# Design review: a nanobody against a Sel1 repeat protein

The target was a Sel1 repeat-containing protein from Ectothiorhodospira, and the binder was a nanobody (VHH) of 124 residues.

Target sequence: MHTISLDSAMQLTGLSKRTLWRRVSFAPYPTRRESHAGSRTLIAIETIEADLPAPLEPGDDAIIAQADQGDAEAQNDVAMMLMEAERYDLAIHWLRLASEQEYPDAMHWLGRCYISGRGLDRDEAIGLDWIRRAAHKGHIISQRQVERLGHER

Starting nanobody: DVQLVESGGGLVHPGGSLRLSCAASGRTVSDYDMGWFRQAPGKDREFVAAIDRIFGDTYYADSVQGRFTISRDNDKNSVYLQMNSLKPEDTAVYYCAAAPNTLFFGRARDYDYWGRGTQVTVSS

Structure prediction before any mutation:
Amino acid sequence: MHTISLDSAMQLTGLSKRTLWRRVSFAPYPTRRESHAGSRTLIAIETIEADLPAPLEPGDDAIIAQADQGDAEAQNDVAMMLMEAERYDLAIHWLRLASEQEYPDAMHWLGRCYISGRGLDRDEAIGLDWIRRAAHKGHIISQRQVERLGHER
Amino acid sequence: DVQLVESGGGLVHPGGSLRLSCAASGRTVSDYDMGWFRQAPGKDREFVAAIDRIFGDTYYADSVQGRFTISRDNDKNSVYLQMNSLKPEDTAVYYCAAAPNTLFFGRARDYDYWGRGTQVTVSS
Repeated sequence: MHTISLDSAMQLTGLSKRTLWRRVSFAPYPTRRESHAGSRTLIAIETIEADLPAPLEPGDDAIIAQADQGDAEAQNDVAMMLMEAERYDLAIHWLRLASEQEYPDAMHWLGRCYISGRGLDRDEAIGLDWIRRAAHKGHIISQRQVERLGHER
Repeated sequence: DVQLVESGGGLVHPGGSLRLSCAASGRTVSDYDMGWFRQAPGKDREFVAAIDRIFGDTYYADSVQGRFTISRDNDKNSVYLQMNSLKPEDTAVYYCAAAPNTLFFGRARDYDYWGRGTQVTVSS
């Protein structure tokens, strides 16, 4: 049984904290706190499975748990799942977490979201800046796109 | 607000070529991500090709990769689909589509404006 923080559950479902506590109170699954001061409350992913934007596939719960724990590739994978379900608003949270770790794919996708205005207010200048930053971090597609823009000047 | 009109469809033998045109009016094609979709009788509309407005990157469905080429001519306010090595399974109505800000180029629901389509028939 994989567990995640309450905050991660909010960012996977769009539910309020109050609604999540209601789900927890009626679920057969235990909650727990991490053993340290300032620790976060953990809930079973099954508690919110019906509230997810798309059905889980085998292995998705492990990816979600890894994203909750800070794995940048898993955070990018969760963002892609949310974008596939057209929850761009939720995907932005996970893209930002991975981009703060300078994960190049996430930086590229965050740039694309700014350019398209999906999940964010459209801002082409900010989006292009993220594409350039992804290129600097080795993202091959972004490098080609930056080169193409400079060449067409 | 952009209007799209497809042309260039017709009957062609297997292995032949056709060039589809999508003429835009009301707005400039350079303001849009442009796509080609097709629909065979009794099947869902499927992605064929797209070109993005900012980078000029092109995207193709696996079934047409290497045979079809999308291009844009801003001076003629048009988008083209060059179709080579045509097969009977390419038989469909072909639609031009446009959206100002597409994130996923292969999703028909991300496109706001659509032409009425042009028939392509590949038959012996």

The site was mostly helical. On the target, M83, Y88, W109, R112 and C113 formed one patch, bordered by the acidic E84 and E86, while I115, L128, I131, Q145, R148 and L149 formed another. S116, E124 and the loop residues R118 and R122 completed the site. The nanobody met the first patch with CDR3 and the second with CDR2.

All complexes described here were modelled, so every binding outcome is a prediction rather than a measurement. Substitutions always refer to the nanobody, which is numbered sequentially, not by an antibody scheme.

## 1. D110E

In the starting design, D110 of CDR3 only grazed target Y88 and R118. Replacing it with glutamate was predicted to improve binding, and this variant became the current lead. E110 formed a salt bridge with R118, and binder F104 gained packing against Y88. The extra methylene probably brought the carboxylate within reach of the arginine.

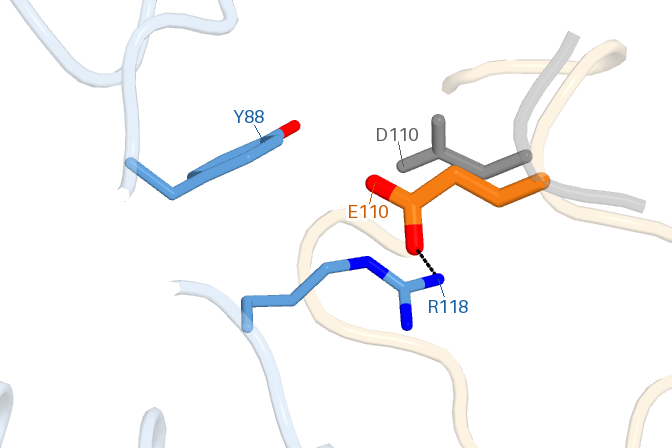
D110E beside target Y88 and R118, with the old side chain in gray, the new one in orange and target residues in blue. Throughout, dashed lines are the polar contacts of just the one model drawn; some don't hold up in repeat predictions, and the text doesn't count them.

## 2. F55P+F104L+R107V

F55 in CDR2 rested on target L128, Q145 and L149, and F104 in CDR3 on M83, Y88 and W109. Binder R107 engaged target E84, E86 and Y88. Predicted affinity decreased sharply, and no reliable binding arrangement emerged. Losing two aromatic rings and a charge may have weakened both loops at once, but the individual effects could not be separated.

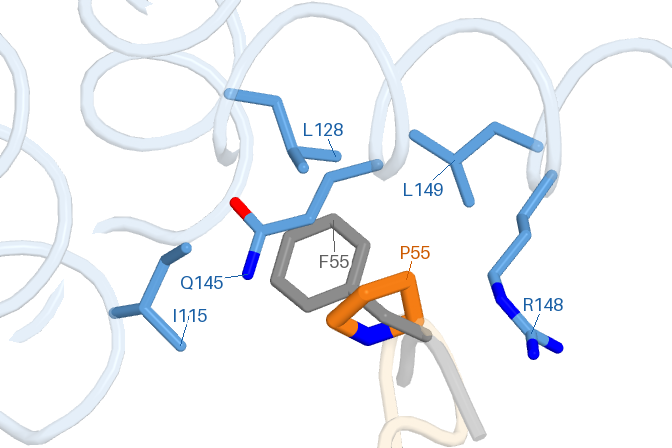
F55P near target I115, L128, Q145, R148 and L149, with the variant laid onto the earlier design's pose.

## 3. F55W

This substitution enlarged only the ring that lay against target L128, Q145 and L149. By the model, the variant was far less likely to bind than the current lead. W55 touched target I115, Q145, R148 and L149 and made a backbone hydrogen bond to R148, but no longer reached L128. The indole may have been too large to settle as the phenyl ring had, although the contacts alone did not explain so large a loss.

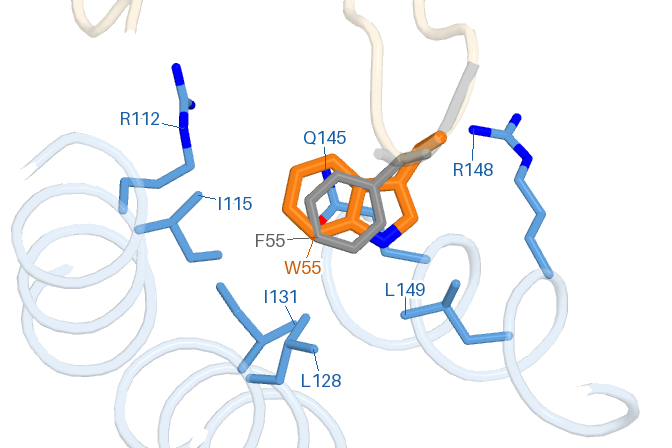
F55W among target R112, I115, L128, I131, Q145, R148 and L149.

## 4. L103F

L103 in CDR3 sat against target M83, Y88, W109, R112 and R118, with a backbone hydrogen bond to R112. The modelled interface improved with phenylalanine, and L103F joined D110E in the current lead.

F103 kept those contacts and added target C113 and S116, suggesting that the ring filled space leucine had left open. Elsewhere, binder G56 gained a backbone hydrogen bond to target R148, F104 exchanged target W109 for E84, and R107 lost its hydrogen bond to target Y88.

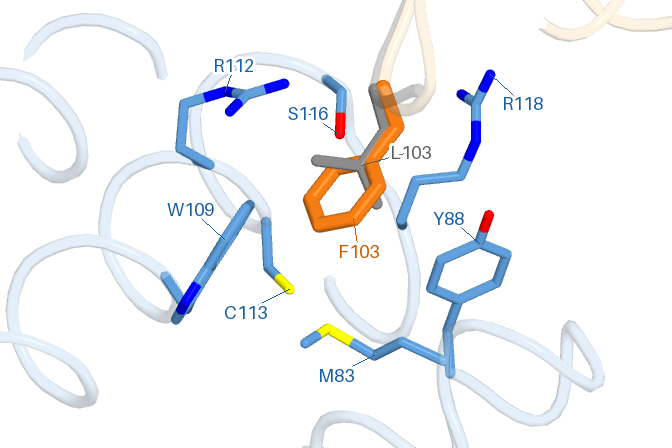
L103F among target M83, Y88, W109, R112, C113, S116 and R118.

## 5. F55M+F104V+R109K

F55 lay against target I115, L128, Q145 and L149, F104 covered target M83, E84 and Y88, and R109 in CDR3 paired with target E86. Together, the substitutions were predicted to impair binding severely. The nanobody could not be placed with confidence. Loss of aromatic packing on both patches was a plausible cause, though this variant did not isolate it.

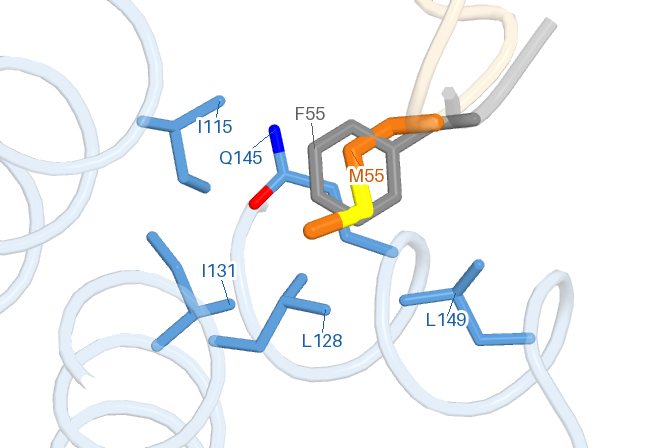
F55M with target I115, L128, I131, Q145 and L149.

## 6. R109K

Here the arginine that formed a salt bridge with target E86 became lysine, with no accompanying substitution. Predicted affinity was essentially unchanged, and the current lead kept R109. K109 preserved the salt bridge, so either positive side chain appeared to serve. This also pointed to the phenylalanine substitutions as the likelier trouble in variant 5.

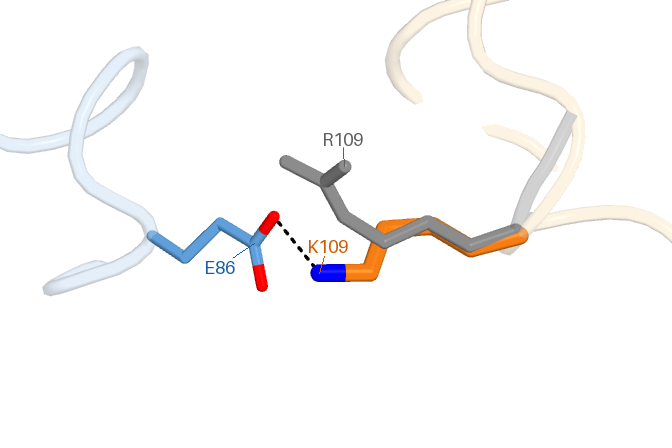
R109K beside target E86.

## 7. R53K

R53 in CDR2 formed a salt bridge with target E124 but also lay near the positive charge of target R122. With lysine, the nanobody was about as likely to bind, by the model, and the current lead stood. K53 made no persistent contact with the target. Giving up an attraction and a repulsion together may have roughly cancelled out.

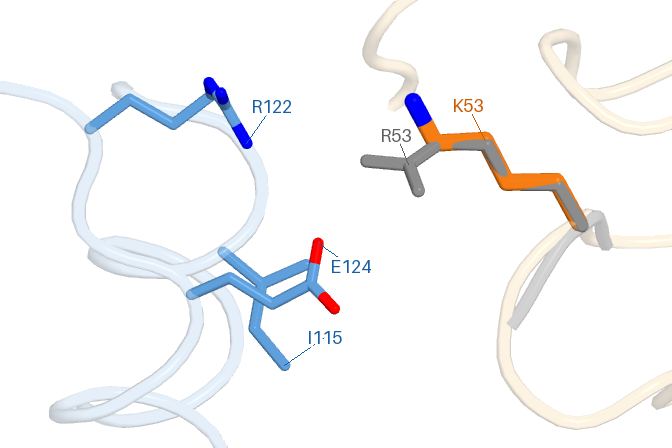
R53K near target I115, R122 and E124.

## 8. F55W+F103L+R107S

F55 occupied the patch around target L128, F103 occupied the patch around target Y88 and W109, and R107 held target E84 and E86. The combination was predicted to destabilize the complex greatly, and it yielded no dependable pose. F55W had been very damaging alone and leucine had been the poorer residue at 103, so the cost of R107S could not be judged.

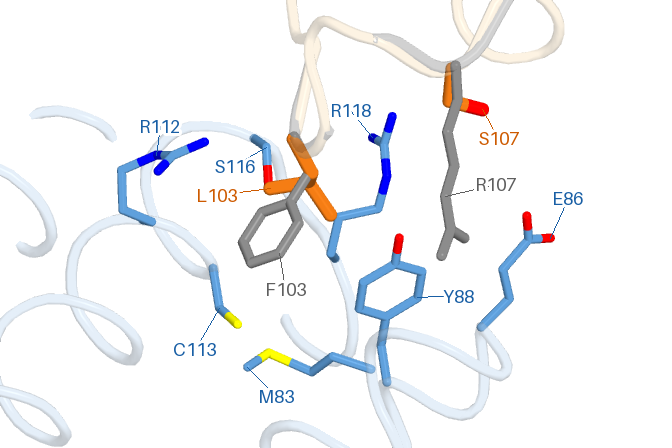
F103L+R107S near target M83, E86, Y88, R112, C113, S116 and R118, with the variant laid onto the earlier design's pose.

## 9. R53N+F103L+R107Y

R53 and R107 formed salt bridges with target E124 and E86, respectively, while F103 filled the patch around target Y88. The modelled interface deteriorated badly. The nanobody adopted a different pose, with L103 against target I115, I131 and Q145, and neither N53 nor Y107 held a lasting contact. The substitutions may have jointly removed what kept CDR3 on its own patch.

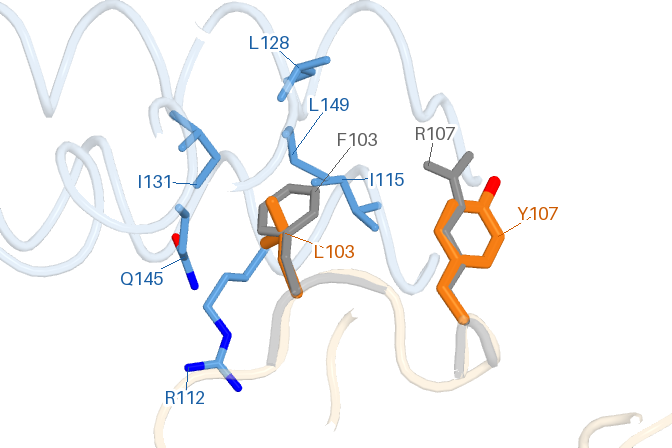
F103L+R107Y with target R112, I115, L128, I131, Q145 and L149, with the old binder laid onto the new pose.

## 10. A99G

A99 in CDR3 had no consistent contact with the target. Removing its methyl group left predicted affinity about the same, and the substitution was not kept. G99 likewise stayed clear of the target, which probably explained the tolerance. Binder G56 lost its backbone hydrogen bond to target R148 at no evident cost.

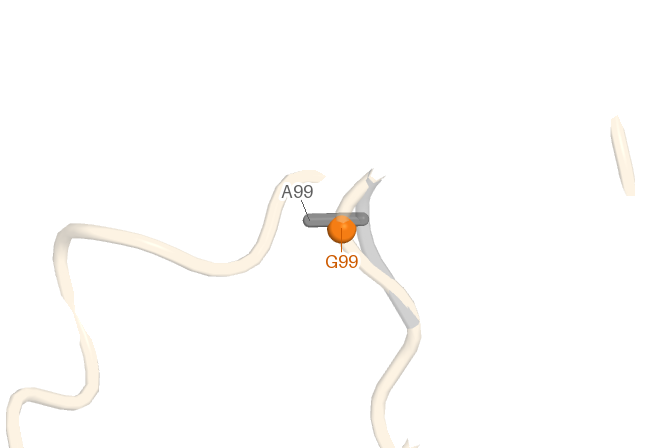
A99G, with no target residue close enough to be drawn.

## 11. R107D

R107 lay along target E84, hydrogen-bonded to its backbone and formed a salt bridge with target E86. Predicted affinity decreased steeply when the charge was reversed. D107 lost these interactions and placed a negative charge near E86. Both repulsion and the shorter side chain probably made it a poor match for this acidic edge.

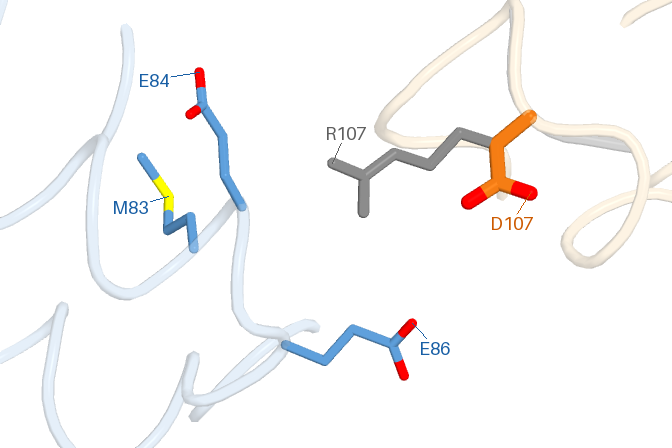
R107D beside target M83, E84 and E86.

## 12. F104H

The ring of F104 rested on target M83, E84 and Y88. Histidine was predicted to impair binding. H104 made a hydrogen bond to Y88 but gave up the packing. Binder R107 also traded its packing and backbone hydrogen bond at E84 for a salt bridge, while F55 gained contact with target I131. The new polar interactions apparently did not repay the loss of a nonpolar ring against M83 and Y88.

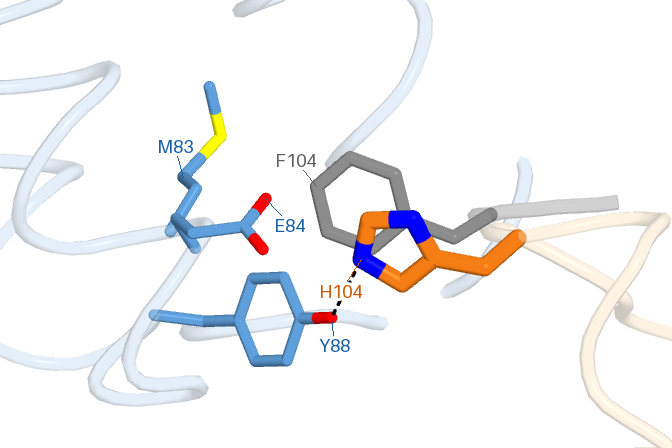
F104H beside target M83, E84 and Y88.

## 13. R53W

Tryptophan replaced the arginine that paired with target E124 close to R122. By the model, this variant was much less likely to bind, and no trustworthy pose was found. Lysine had lost the same salt bridge harmlessly, so the likelier problem was a bulky, rigid ring in a charged neighborhood.

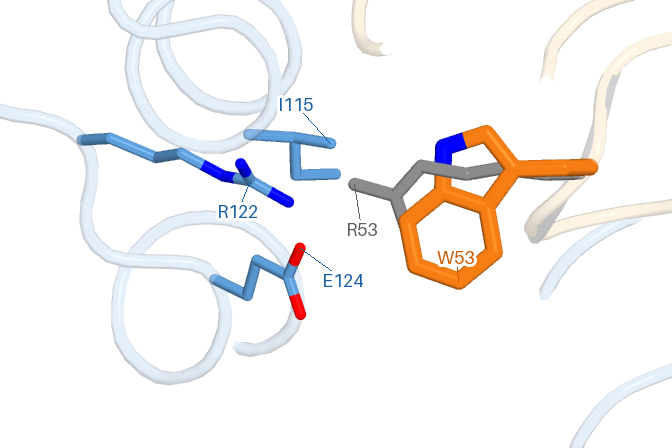
R53W near target I115, R122 and E124.

## 14. R53K+N101H+T102A

R53 sat by target E124 and R122. In CDR3, N101 touched target S116 and R122, with a hydrogen bond to R122 and a backbone hydrogen bond to R118, while T102 only brushed target R112, S116 and R118. The combination was predicted to stabilize the complex, and all three substitutions entered the current lead.

K53 had no regular partner, H101 reproduced the asparagine's contacts, and A102 remained peripheral. Binder F55 gained packing against target I131, but that had also occurred in variant 12, so the contacts did not clearly explain the gain. Since R53K alone had been neutral, the CDR3 pair may have helped, though neither substitution was isolated.

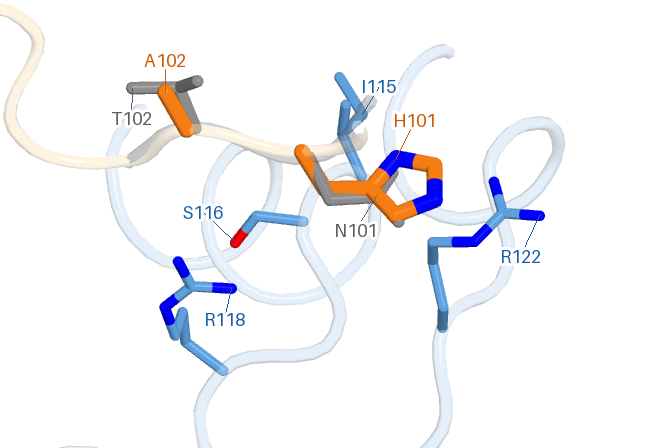
N101H+T102A with target I115, S116, R118 and R122.

## 15. F55L+R107K+R109E

F55 now contacted target I115, L128, I131, Q145 and L149. R107 and R109 both paired with target E86, and R107 also held E84. The modelled interface deteriorated greatly.

L55 retained packing only on I115 and Q145, with a backbone hydrogen bond to target R148. K107 scarcely reached E86, and E109 made no sustained contact. Thinner hydrophobic packing and the loss of both salt bridges probably contributed, in unknown proportions.

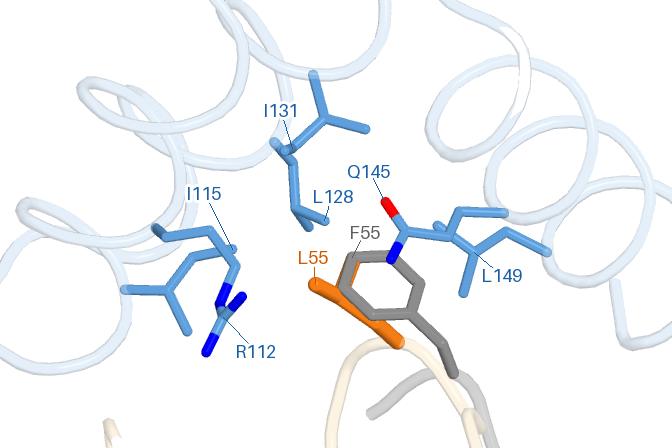
F55L among target R112, I115, L128, I131, Q145 and L149.

## 16. I54P+F55Y+F103D

I54 in CDR2 leaned on target E124, while F55 and F103 filled the patches around target L128 and Y88, respectively. These substitutions were predicted to impair binding heavily, leaving no well-defined pose. Burying aspartate among nonpolar groups could have been costly, as could a proline distorting CDR2 or a hydroxyl entering its patch, but none was tested alone.

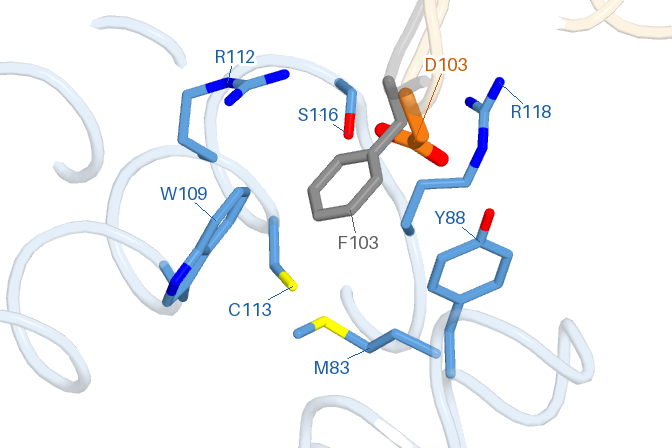
F103D among target M83, Y88, W109, R112, C113, S116 and R118, with the variant laid onto the earlier design's pose.

## 17. G56Y+H101W+F103Y

G56 made a backbone hydrogen bond to target R148, H101 engaged target S116, R118 and R122, and F103 nestled among target M83, Y88, W109 and their neighbors. Predicted affinity decreased drastically, and the nanobody's placement was uncertain. Every substitution added bulk, so crowding was a reasonable inference, though it could not be traced to one position.

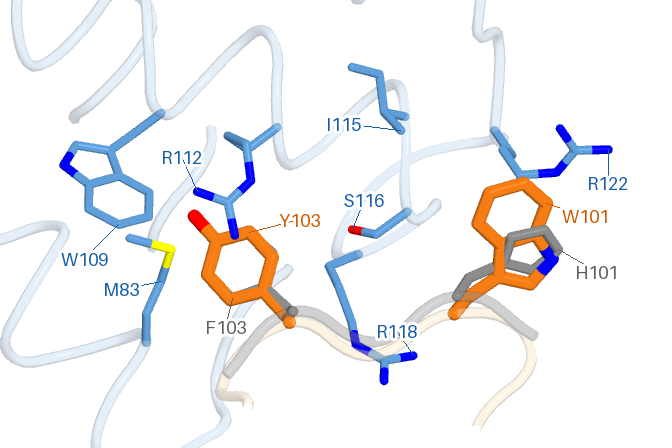
H101W+F103Y with target M83, W109, R112, I115, S116, R118 and R122.

## 18. G56T

Threonine replaced the CDR2 glycine whose backbone hydrogen-bonded to target R148. The predicted stability of the complex was about the same, and the current lead retained G56. T56 formed a hydrogen bond with target E152 instead. The position appeared to have room for a small polar side chain, without benefiting from it.

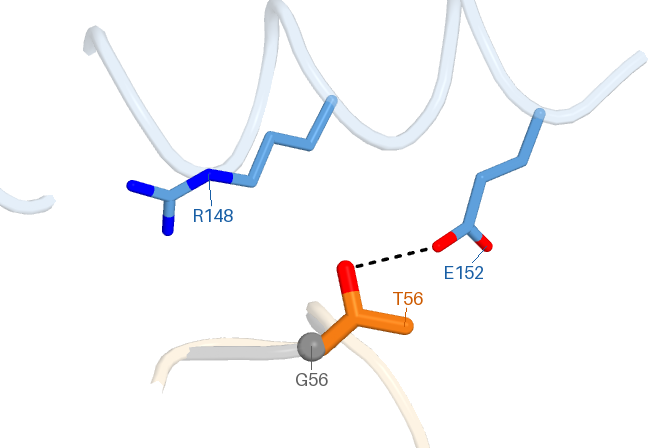
G56T beside target R148 and E152.

## The resulting design

The best design overall was variant 14, which carried R53K+N101H+T102A+L103F+D110E. By the model, it was far more likely to bind than the starting nanobody, and its interface was predicted with confidence.

Final sequence: DVQLVESGGGLVHPGGSLRLSCAASGRTVSDYDMGWFRQAPGKDREFVAAIDKIFGDTYYADSVQGRFTISRDNDKNSVYLQMNSLKPEDTAVYYCAAAPHAFFFGRAREYDYWGRGTQVTVSS

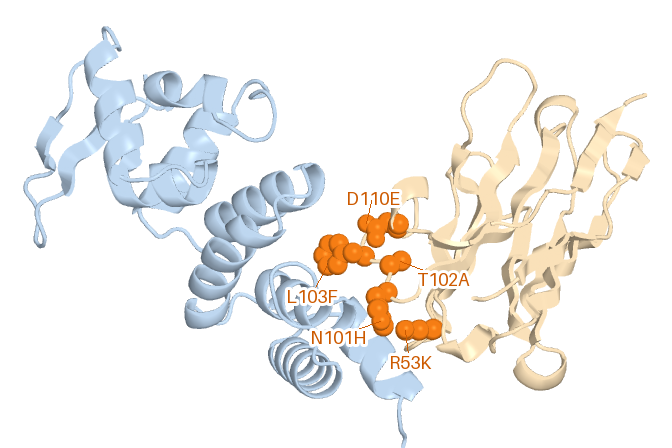
The whole final complex, with the target in pale blue, the binder in pale orange and the side chains that differ from the start as orange spheres.

## What this target wants from a binder

The predictions favored phenylalanine on both hydrophobic patches. In CDR2, F55 covered target I115, L128, I131, Q145 and L149, and tryptophan was a much poorer substitute. In CDR3, F103 did better than leucine against target M83, Y88, W109, R112, C113 and R118, while neighboring F104 did better than histidine.

Around these rings, the predictions favored complementary charges with enough reach: arginine at binder position 107 for target E84 and E86, arginine or lysine at 109 for E86, and glutamate over aspartate at 110 for target R118. Histidine or asparagine at 101 supplied hydrogen bonds to target R118 and R122, with the best design combining H101, A102 and K53. Binder D57 engaged target Q145 and R148 but was never varied.

Binder positions 53, 56 and 99 tolerated lysine, threonine and glycine, respectively. The clearest things to avoid, by the model, were tryptophan at 53 or 55, histidine at 104 and a negative charge at 107. Every combination that replaced F55 or F103 was also predicted to impair binding severely.